The surface that this antibody Fv covers on its target, a DUF1573 domain-containing protein, consists mostly of loops, with a few strand residues alongside.

Target: MSTTRSGEMVSAQIGKMGVIANLTNANFALADGQCFNVKNDGTAPVALQVQLAGMPDGEFIETTFDIGWNPEIVRVVKQTSLSNINLKYGY

Starting design: VH: EVQLVQSGAEVKKPGESLKISCKGSGYTFTLYHIGWVRQMPGKGLEWMGIIDPYDSDTRYSPSFQGQVTISADKSITTAYLQWSSLKASDTAMYYCARASASGYFDYWGQGTLVTVSS VL: DIVMTQTPLSSPVTLGQPASISCRSSQSLDNGNGVMALSWLQQRPGQPPRLLIYDATNRASGVPDRFSGSGAGTDFTLKISRVEAEDVGVYYCMQNLQLPLTFGGGTKVEIK

A model of the two together, with the target as the first chain:
């Protein structure tokens, strides 16, 4: 059972997970353009730039990832200079 | 399909300025960082810096901070490496490389030989 | 800065025999879940570097299976199971865990 950023119940399942690492020296994306959700395992909400599944390539929008799983369907997470973030991806 | 094509070899004198280019094609240019790597004659590889072409966020190796300028023009999918005043010690091969989503360099340009001599 | 130390500096090898190249980092390259931020590059004479191995063990697309990477933490190895003439060149390890990005000093593989 999955929930949205607001706690809203949705029909979603996570079958694969991993760590979003190295945002200080690269953007993060999965092979073949696979989309994913972001889990914020940190201690505070974090604002990041992302390309969402419905956006044109090369465009980014800022959104805030609350602690826990977030509902955004993400294709790319842009590099950030923020420190002390702890993010996972899932799909 | 993914290609990085660099500008041609340069022969310069000390004190001259120079801007060399790296044109990316076959992929969405603003999604991937471009790094610059120096190789002095007969020597190894040295990372100079990296740029995000989306917003030109640029990070330099401490060894090259203040010595060169890295820039990009995303409208023509091109990154640049630039000196305001060349030194003889700048004689080297310069490579651009695309950073993968995990931060390793997956595609490399052919190199630009810069020769600086009196 | 993470220091990358490669050995040997030169590896003369008889054609068809194995070669082994070592890379040691001054700190662990584990990115937090057991994936090592270590890549291997090949530079043939007169050519740009080419990616061989990423994340310490994964071969890049188009790289022959005679190339293999292993290791974890601070100690990594690139092996060529049977050296061919086209494998002559200099091999570099690189860490991409943190800035500044750093390379090993290189290992020259040549046919004796």
């Amino acid at each position: 059972m999955s929930t949205t950023r607001s706690g809203e119940m949705v029909s979603a399942q996570i079958g694969k997970m991993g760590v979003i690492a190295n945002l200080t020296n690269a953007n993060f994306a999965l092979a073949d353009g696979q989309c994913f959700n972001v889990k914020n395992d940190g201690t505070a909400p974090v604002a990041l730039q992302v390309q969402l599944a419905g956006m044109p390539d090369g465009e980014f929008i800022e959104t805030t990832f609350d602690i826990g799983w977030n509902p955004e369907i993400v294709r790319v997470v842009k590099q950030t200079s923020l420190s002390n973030i702890n993010l996972k991806y899932g799909y | 399909e993914v290609q990085l094509v660099q500008s041609g070899a340069e022969v310069k004198k000390p004190g001259e300025s120079l801007k060399i280019s790296c044109k990316g094609s076959g992929y969405t240019f603003t999604l991937y960082h471009i790094g610059w790597v120096r190789q002095m004659p007969g020597k190894g590889l040295e990372w100079m810096g990296i740029i995000d072409p989306y917003d030109s966020d640029t990070r330099y190796s401490p060894s090259f901070q203040g010595q060169v300028t890295i820039s990009a023009d995303k409208s023509i999918t091109t990154a640049y490496l630039q000196w305001s005043s060349l030194k003889a010690s700048d004689t080297a091969m310069y490579y651009c490389a695309r950073a993968s989503a995990s931060g390793y360099f997956d595609y490399w340009g052919q190199g630009t030989l810069v020769t600086v001599s009196s | 800065d993470i220091v990358m130390t490669q050995t040997p500096l030169s590896s003369p090898v008889t054609l068809g025999q194995p070669a082994s190249i070592s890379c040691r980092s001054s700190q662990s390259l584990d990115n937090g879940n057991g994936v090592m931020a270590l890549s291997w590059l090949q530079q043939r004479p007169g050519q740009p570097p080419r990616l061989l191995i990423y994340d310490a063990t994964n071969r890049a697309s188009g790289v022959p299976d005679r190339f293999s990477g292993s290791g974890a933490g601070t100690d990594f190895t690139l092996k060529i199971s049977r050296v061919e003439a086209e494998d002559v060149g200099v091999y570099y390890c690189m860490q991409n865990l943190q800035l500044p990005l750093t390379f090993g000093g290189g290992t020259k593989v040549e046919i004796k």

Numbering runs sequentially along each chain. Binder residues are marked VH or VL, and unmarked residues belong to the target. All structures and binding outcomes here are computer predictions, with nothing measured. Each round tests a replacement against the baseline, the best design so far, which changes only when a round improves on it.

## Round 1: VH S100Y

VH Ser100, in CDR-H3, grazes Ala26. Is predicted binding tighter, looser or the same with S100Y?

Result: Much looser. No reliable bound arrangement emerges, perhaps because this position lacks room for an aromatic ring.

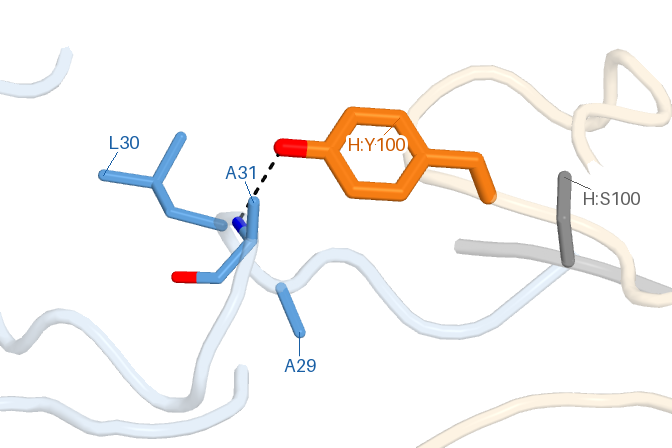
VH S100Y near Ala29, Leu30 and Ala31, with the old side chain gray, the new one orange and target residues blue. Dashes in these pictures mark polar contacts in a single prediction; the text counts only contacts that most of the models share.

## Round 2: VH A101F

VH Ala101, in CDR-H3, rests against Phe28 and Ala29. Does A101F improve predicted recognition of the target?

Result: Yes, greatly, and this becomes the baseline. VH Phe101 lies against Asn27 and Ala29, probably covering more of this loop than a methyl group can. Elsewhere, VH Arg59 and VL Asn33 gain hydrogen bonds to the backbones of Thr24 and Val19 respectively, while VH His33 loses its bond to Gln79.

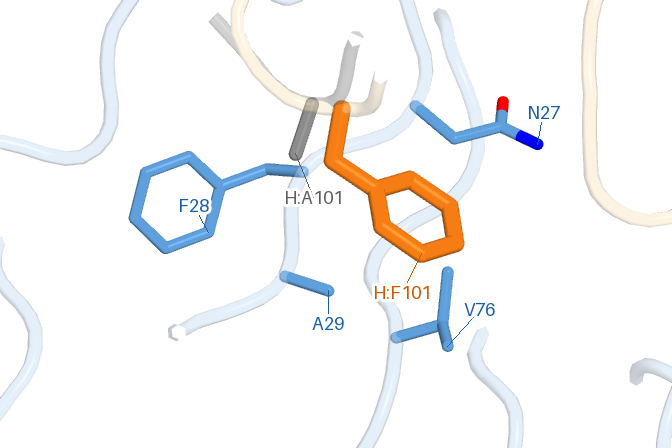
VH A101F with Asn27, Phe28, Ala29 and Val76.

## Round 3: VL N33V

VL Asn33, in CDR-L1, contacts Gly18 and Val19 and hydrogen-bonds to the Val19 backbone. Is any binding penalty expected from N33V?

Result: Yes, a large one. Valine still touches Val19, but its side chain cannot hydrogen-bond. That loss is the likely cause, although VH contacts also change.

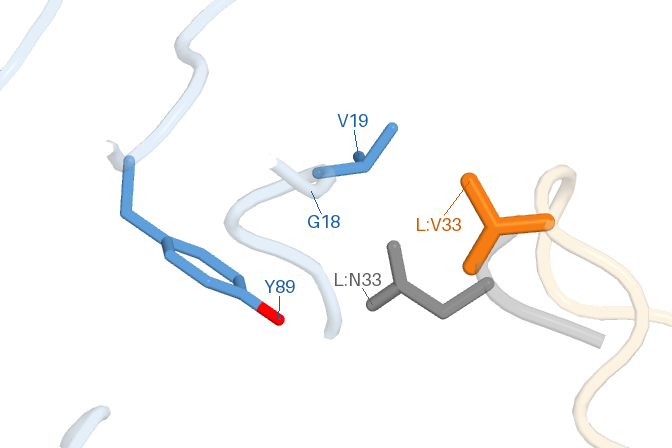
VL N33V with Gly18, Val19 and Tyr89.

## Round 4: VL N96D

VL Asn96, in CDR-L3, hydrogen-bonds to Asn25 through its own backbone. Is computed affinity lower or higher after N96D?

Result: Neither; it is essentially the same. Aspartate keeps the bond, presumably because a backbone contact can tolerate a different side chain of similar shape.

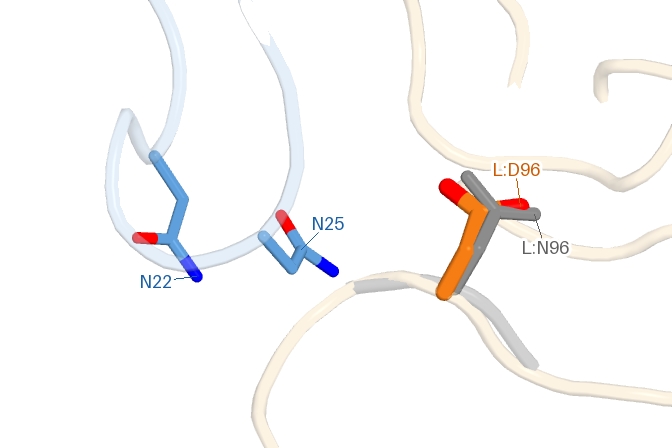
VL N96D with Asn22 and Asn25.

## Round 5: VL L97N

VL Leu97, in CDR-L3, brushes Asn22 and Asn25. True or false: with L97N, the Fv is predicted to bind less well than the baseline.

Result: False; it does about as well. Asparagine only skims Asn22, so neither side chain seems to contribute much.

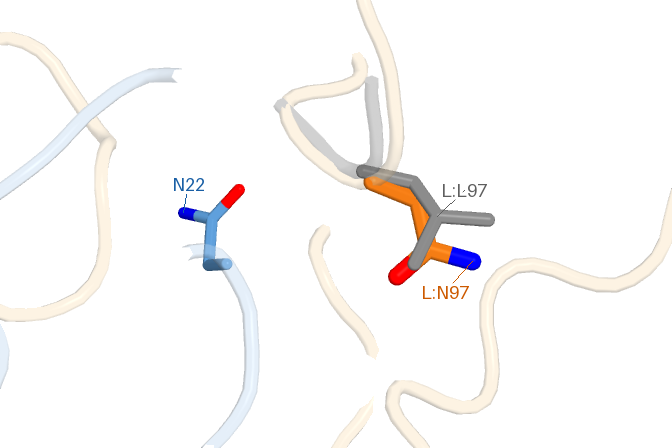
VL L97N with Asn22.

## Round 6: VH R59L

VH Arg59, in CDR-H2, hydrogen-bonds to the Thr24 backbone and leans on Ser81. What is the verdict on R59L: tighter, looser or unchanged modelled binding?

Result: About unchanged. Leucine hardly reaches Gln79, and the Fv shifts. CDR-H1 contacts with Asn27, Asp57 and Gly58 disappear, but new ones may compensate, including hydrogen bonds from VH Asp52 to Asn27 and VH Tyr54 to Gln51.

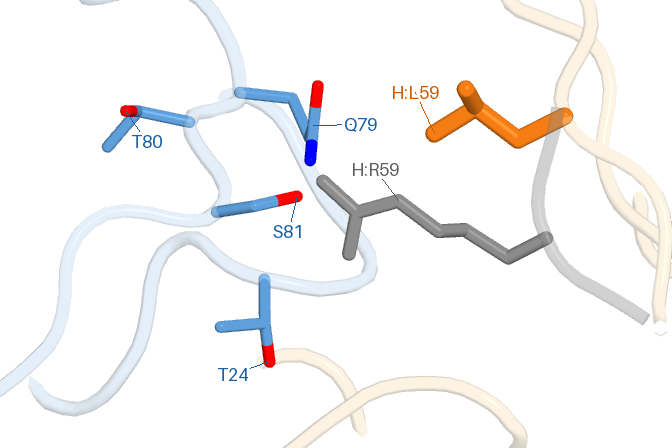
VH R59L with Thr24, Gln79, Thr80 and Ser81.

## Round 7: VH Y54G

VH Tyr54, in CDR-H2, lies against Phe60 and Lys78 and hydrogen-bonds to the Phe60 backbone. Does Y54G confer better predicted recognition?

Result: Yes, and it joins VH A101F in the baseline. Glycine merely grazes Gly58, and the Fv repositions, giving up CDR-H1 contacts. VH Asp52 gains a hydrogen bond to Asn27, and VH Asp57 a salt bridge to Lys78. Removing the ring may let these acidic residues approach more favorably.

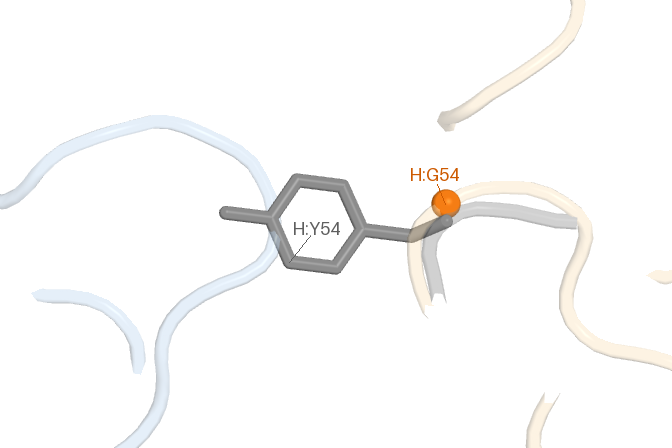
VH Y54G, with the old binder overlaid on the new pose and no target residue near enough to draw.

## Round 8: VH L31E

VH Leu31, in CDR-H1, now only brushes Asn27, Ala29 and Val76. Does L31E carry a predicted binding penalty?

Result: None, and no bonus either. Glutamate forms a salt bridge with Arg75, whose benefit may be offset by the cost of drawing charged groups out of water.

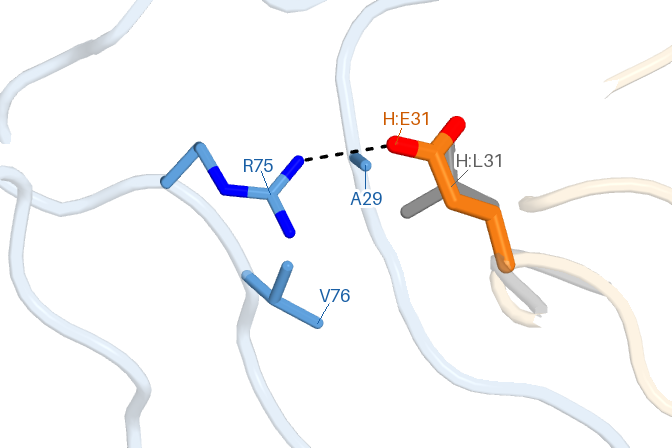
VH L31E with Ala29, Arg75 and Val76.

## Round 9: VL N33D

In this baseline, VL Asn33 hydrogen-bonds to the Ala21 backbone and touches Asn86. Is expected affinity lower or higher after N33D?

Result: Lower. Aspartate contacts Val19 and forms a salt bridge with Lys88, but the backbone bond is gone. Neither aspartate nor valine has a side-chain hydrogen-bond donor, which suggests that the asparagine amide matters here.

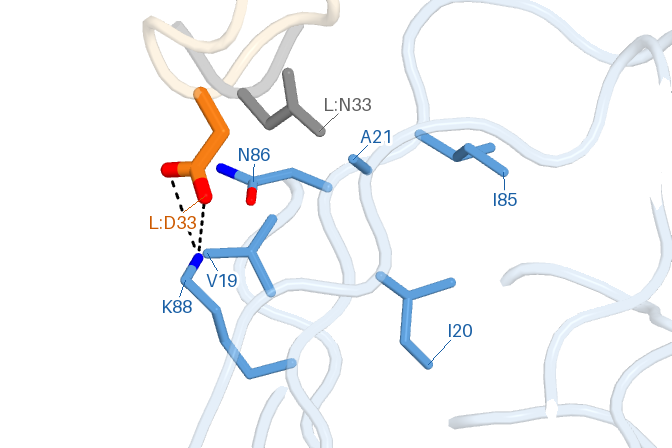
VL N33D with Val19, Ala21, Asn86 and Lys88.

## Round 10: VH D52N

VH Asp52, in CDR-H2, hydrogen-bonds to Asn27 and forms a salt bridge with Lys78. True or false: D52N weakens predicted binding.

Result: True, and by a lot. The Fv cannot be placed on the target with confidence. Asparagine keeps roughly the same shape, so the missing negative charge opposite Lys78 is the probable cause.

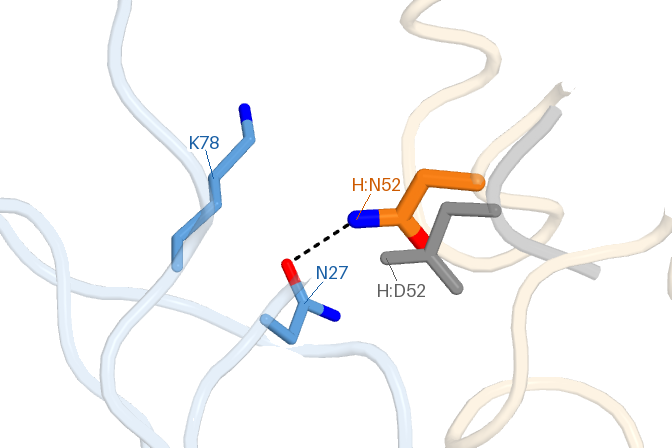
VH D52N with Asn27 and Lys78.

## Round 11: VL N31D

VL Asn31, in CDR-L1, lightly touches Ala21, Asn22, Asn84 and Ile85. Does N31D leave computed binding tighter, looser or the same?

Result: Looser. Aspartate just reaches Ala21, while nearby VL Asn33 trades its Ala21 backbone bond and Asn86 contact for contact with Val19. The new charge may act indirectly, by unsettling the loop.

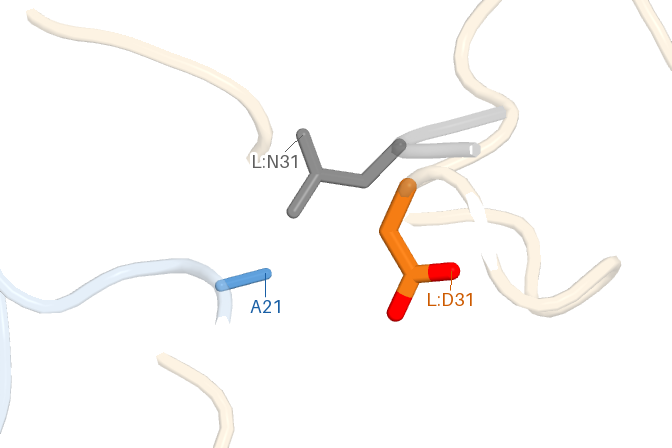
VL N31D with Ala21, the old binder overlaid on the new pose.

## Round 12: VH G103K

The backbone of VH Gly103, in CDR-H3, hydrogen-bonds to Asn25. Is recognition predicted to improve with G103K?

Result: No, it worsens sharply. Lysine finds no lasting partner on the target. Despite new hydrogen bonds elsewhere, VH Ile50 comes off Asn25 and VH Phe101 off Ala29. A long, charged side chain probably disturbs a loop shape that glycine allows.

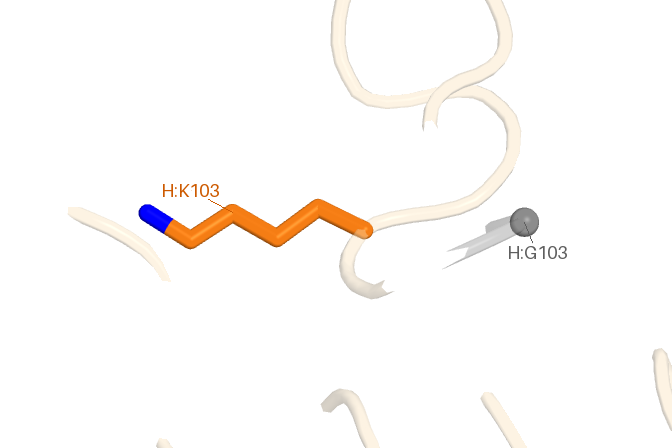
VH G103K, with the old binder overlaid on the new pose and no target residue near enough to draw.

## Round 13: VH D55E

VH Asp55, in CDR-H2, forms a salt bridge with Lys78. Is there a modelled binding penalty for D55E?

Result: Yes, a heavy one, and the bound arrangement becomes uncertain. Glutamate keeps the charge but adds a methylene group, so the exact reach of the carboxylate appears to matter.

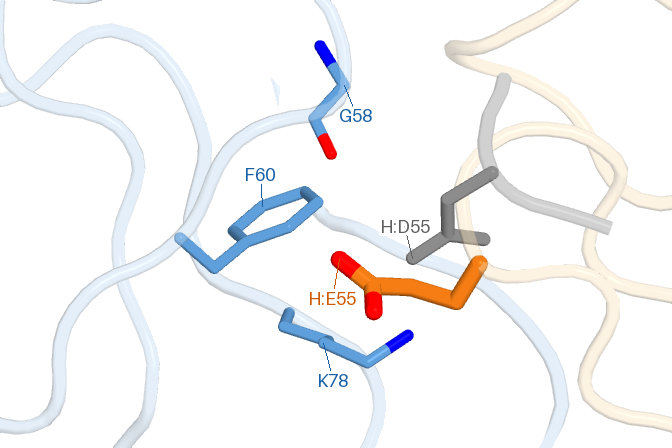
VH D55E with Gly58, Phe60 and Lys78.

## Round 14: VH D52Y

VH Asp52 has its hydrogen bond to Asn27 and its salt bridge to Lys78. Is predicted affinity lower or higher after D52Y?

Result: Far lower. Tyrosine settles against Asn27 and Phe60 without either polar interaction, and surrounding contacts rearrange. Together with D52N, this suggests that neither similar shape nor added bulk substitutes for the charge.

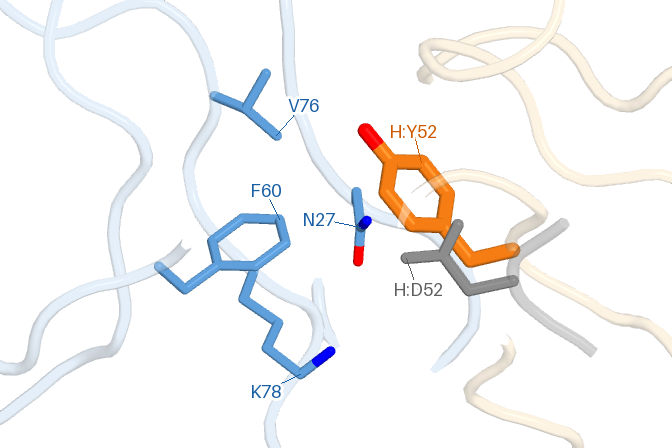
VH D52Y with Asn27, Phe60, Val76 and Lys78.

## Round 15: VH H33L

VH His33, in CDR-H1, sits against Asn25, Ala26 and Gln79, hydrogen-bonding to Asn27 and the Asn25 backbone. True or false: with H33L, expected binding falls below the baseline's.

Result: False; it improves, and H33L enters the baseline. Leucine fits against the same residues without the hydrogen bonds, and VH Ile50 loses contact with Asn25. A nonpolar side chain may fill this space at a lower cost in shedding water, though the contacts alone do not explain the gain.

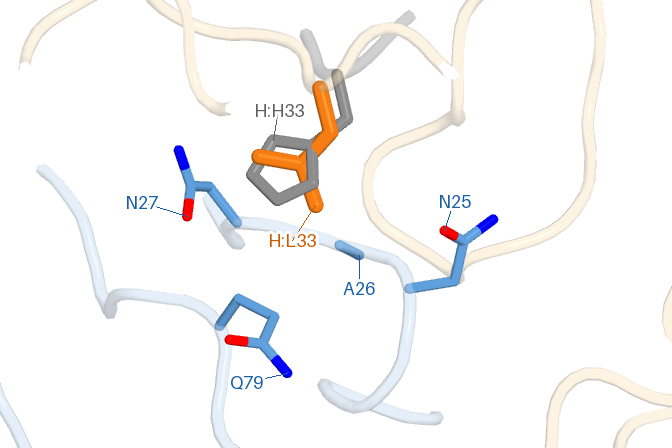
VH H33L with Asn25, Ala26, Asn27 and Gln79.

## Round 16: VH L31E

With VH Leu33 in place, VH Leu31 skims Asn27 and Val76. What is the verdict on L31E here: tighter, looser or unchanged predicted binding?

Result: Much looser, with no dependable placement of the Fv. The same replacement is neutral alongside VH His33 in round 8, so its effect seems to depend on that neighbor. The contacts do not show why.

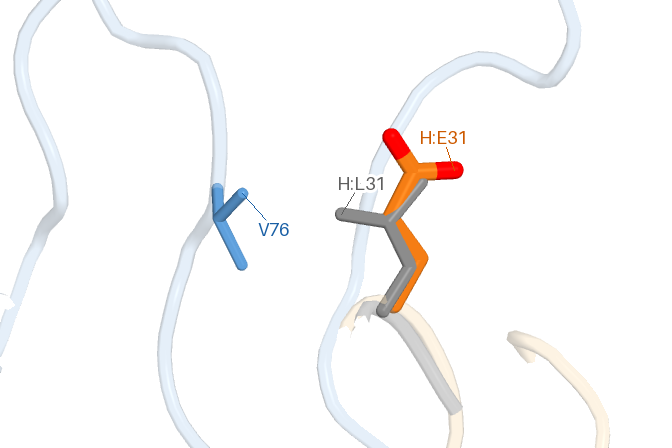
VH L31E with Val76, the variant overlaid on the earlier design's pose.

## Round 17: VH S100T

VH Ser100 makes glancing contact with Asn25, Ala26 and Asn27. Does S100T improve modelled recognition?

Result: No, it worsens greatly, and no convincing complex forms. Threonine adds only a methyl group, yet fares like tyrosine. This position probably has little tolerance for extra bulk.

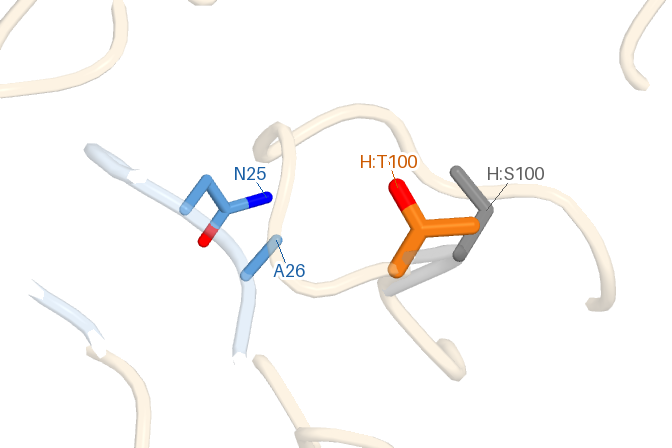
VH S100T with Asn25 and Ala26, the variant overlaid on the earlier design's pose.

## Round 18: VH G54Y

VH Gly54 scarcely meets Gly58. Is any binding penalty predicted for G54Y, which restores the starting residue?

Result: None; it brings a gain and becomes the baseline. Tyrosine again lies against Phe60 and Lys78 and bonds to the Phe60 backbone. The Fv shifts, recovering CDR-H1 contacts with Asp57 and Gly58, while VH Asp52 loses its bond to Asn27 and VH Asp57 its bridge to Lys78. Removing this tyrosine also helps in round 7. The backgrounds differ only by VH H33L, so leucine there may favor the arrangement that uses the ring.

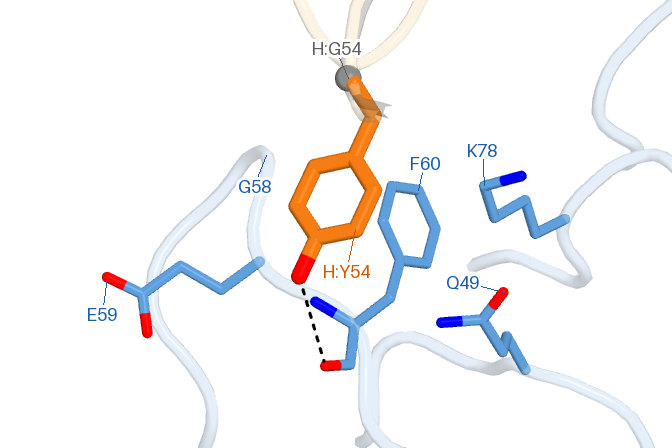
VH G54Y with Gly58, Phe60 and Lys78, the old binder overlaid on the new pose.

## The best design

The best design carries VH H33L and VH A101F, with VH Tyr54 restored, and is predicted to bind far better than the start, through a confidently modelled interface.

Final design: VH: EVQLVQSGAEVKKPGESLKISCKGSGYTFTLYLIGWVRQMPGKGLEWMGIIDPYDSDTRYSPSFQGQVTISADKSITTAYLQWSSLKASDTAMYYCARASFSGYFDYWGQGTLVTVSS VL: DIVMTQTPLSSPVTLGQPASISCRSSQSLDNGNGVMALSWLQQRPGQPPRLLIYDATNRASGVPDRFSGSGAGTDFTLKISRVEAEDVGVYYCMQNLQLPLTFGGGTKVEIK

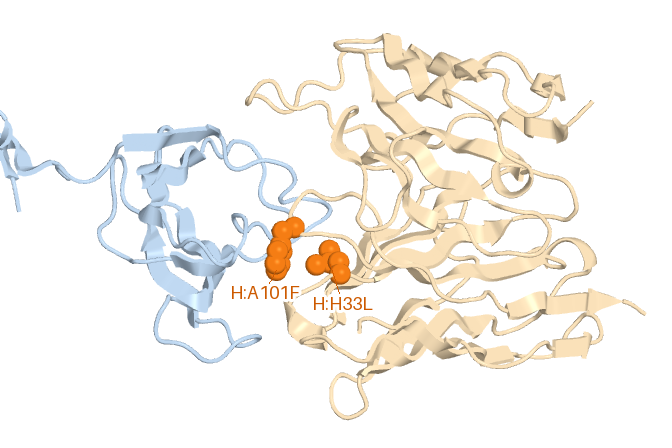
The whole final complex, with the target pale blue, the binder pale orange and side chains that differ from the start as orange spheres.

## What this target wants

Along the target loop from Asn25 to Ala29, the predictions favor nonpolar packing from VH Phe101 and VH Leu33, with small residues kept at VH Ser100 and VH Gly103. At Lys78 they favor the short acidic side chains of VH Asp52 and VH Asp55. With VH Leu33 present, they prefer VH Tyr54 against Phe60 and Lys78. Near Val19, they favor VL Asn33, whose amide can bond to the target backbone.

VL Asn96, VL Leu97 and VH Arg59 each tolerate the replacement tried, without benefit. The predictions argue against enlarging VH Ser100 or VH Gly103, neutralizing VH Asp52, lengthening VH Asp55 or removing the amide of VL Asn33. They also disfavor an acidic residue in place of VL Asn31 or, alongside VH Leu33, in place of VH Leu31.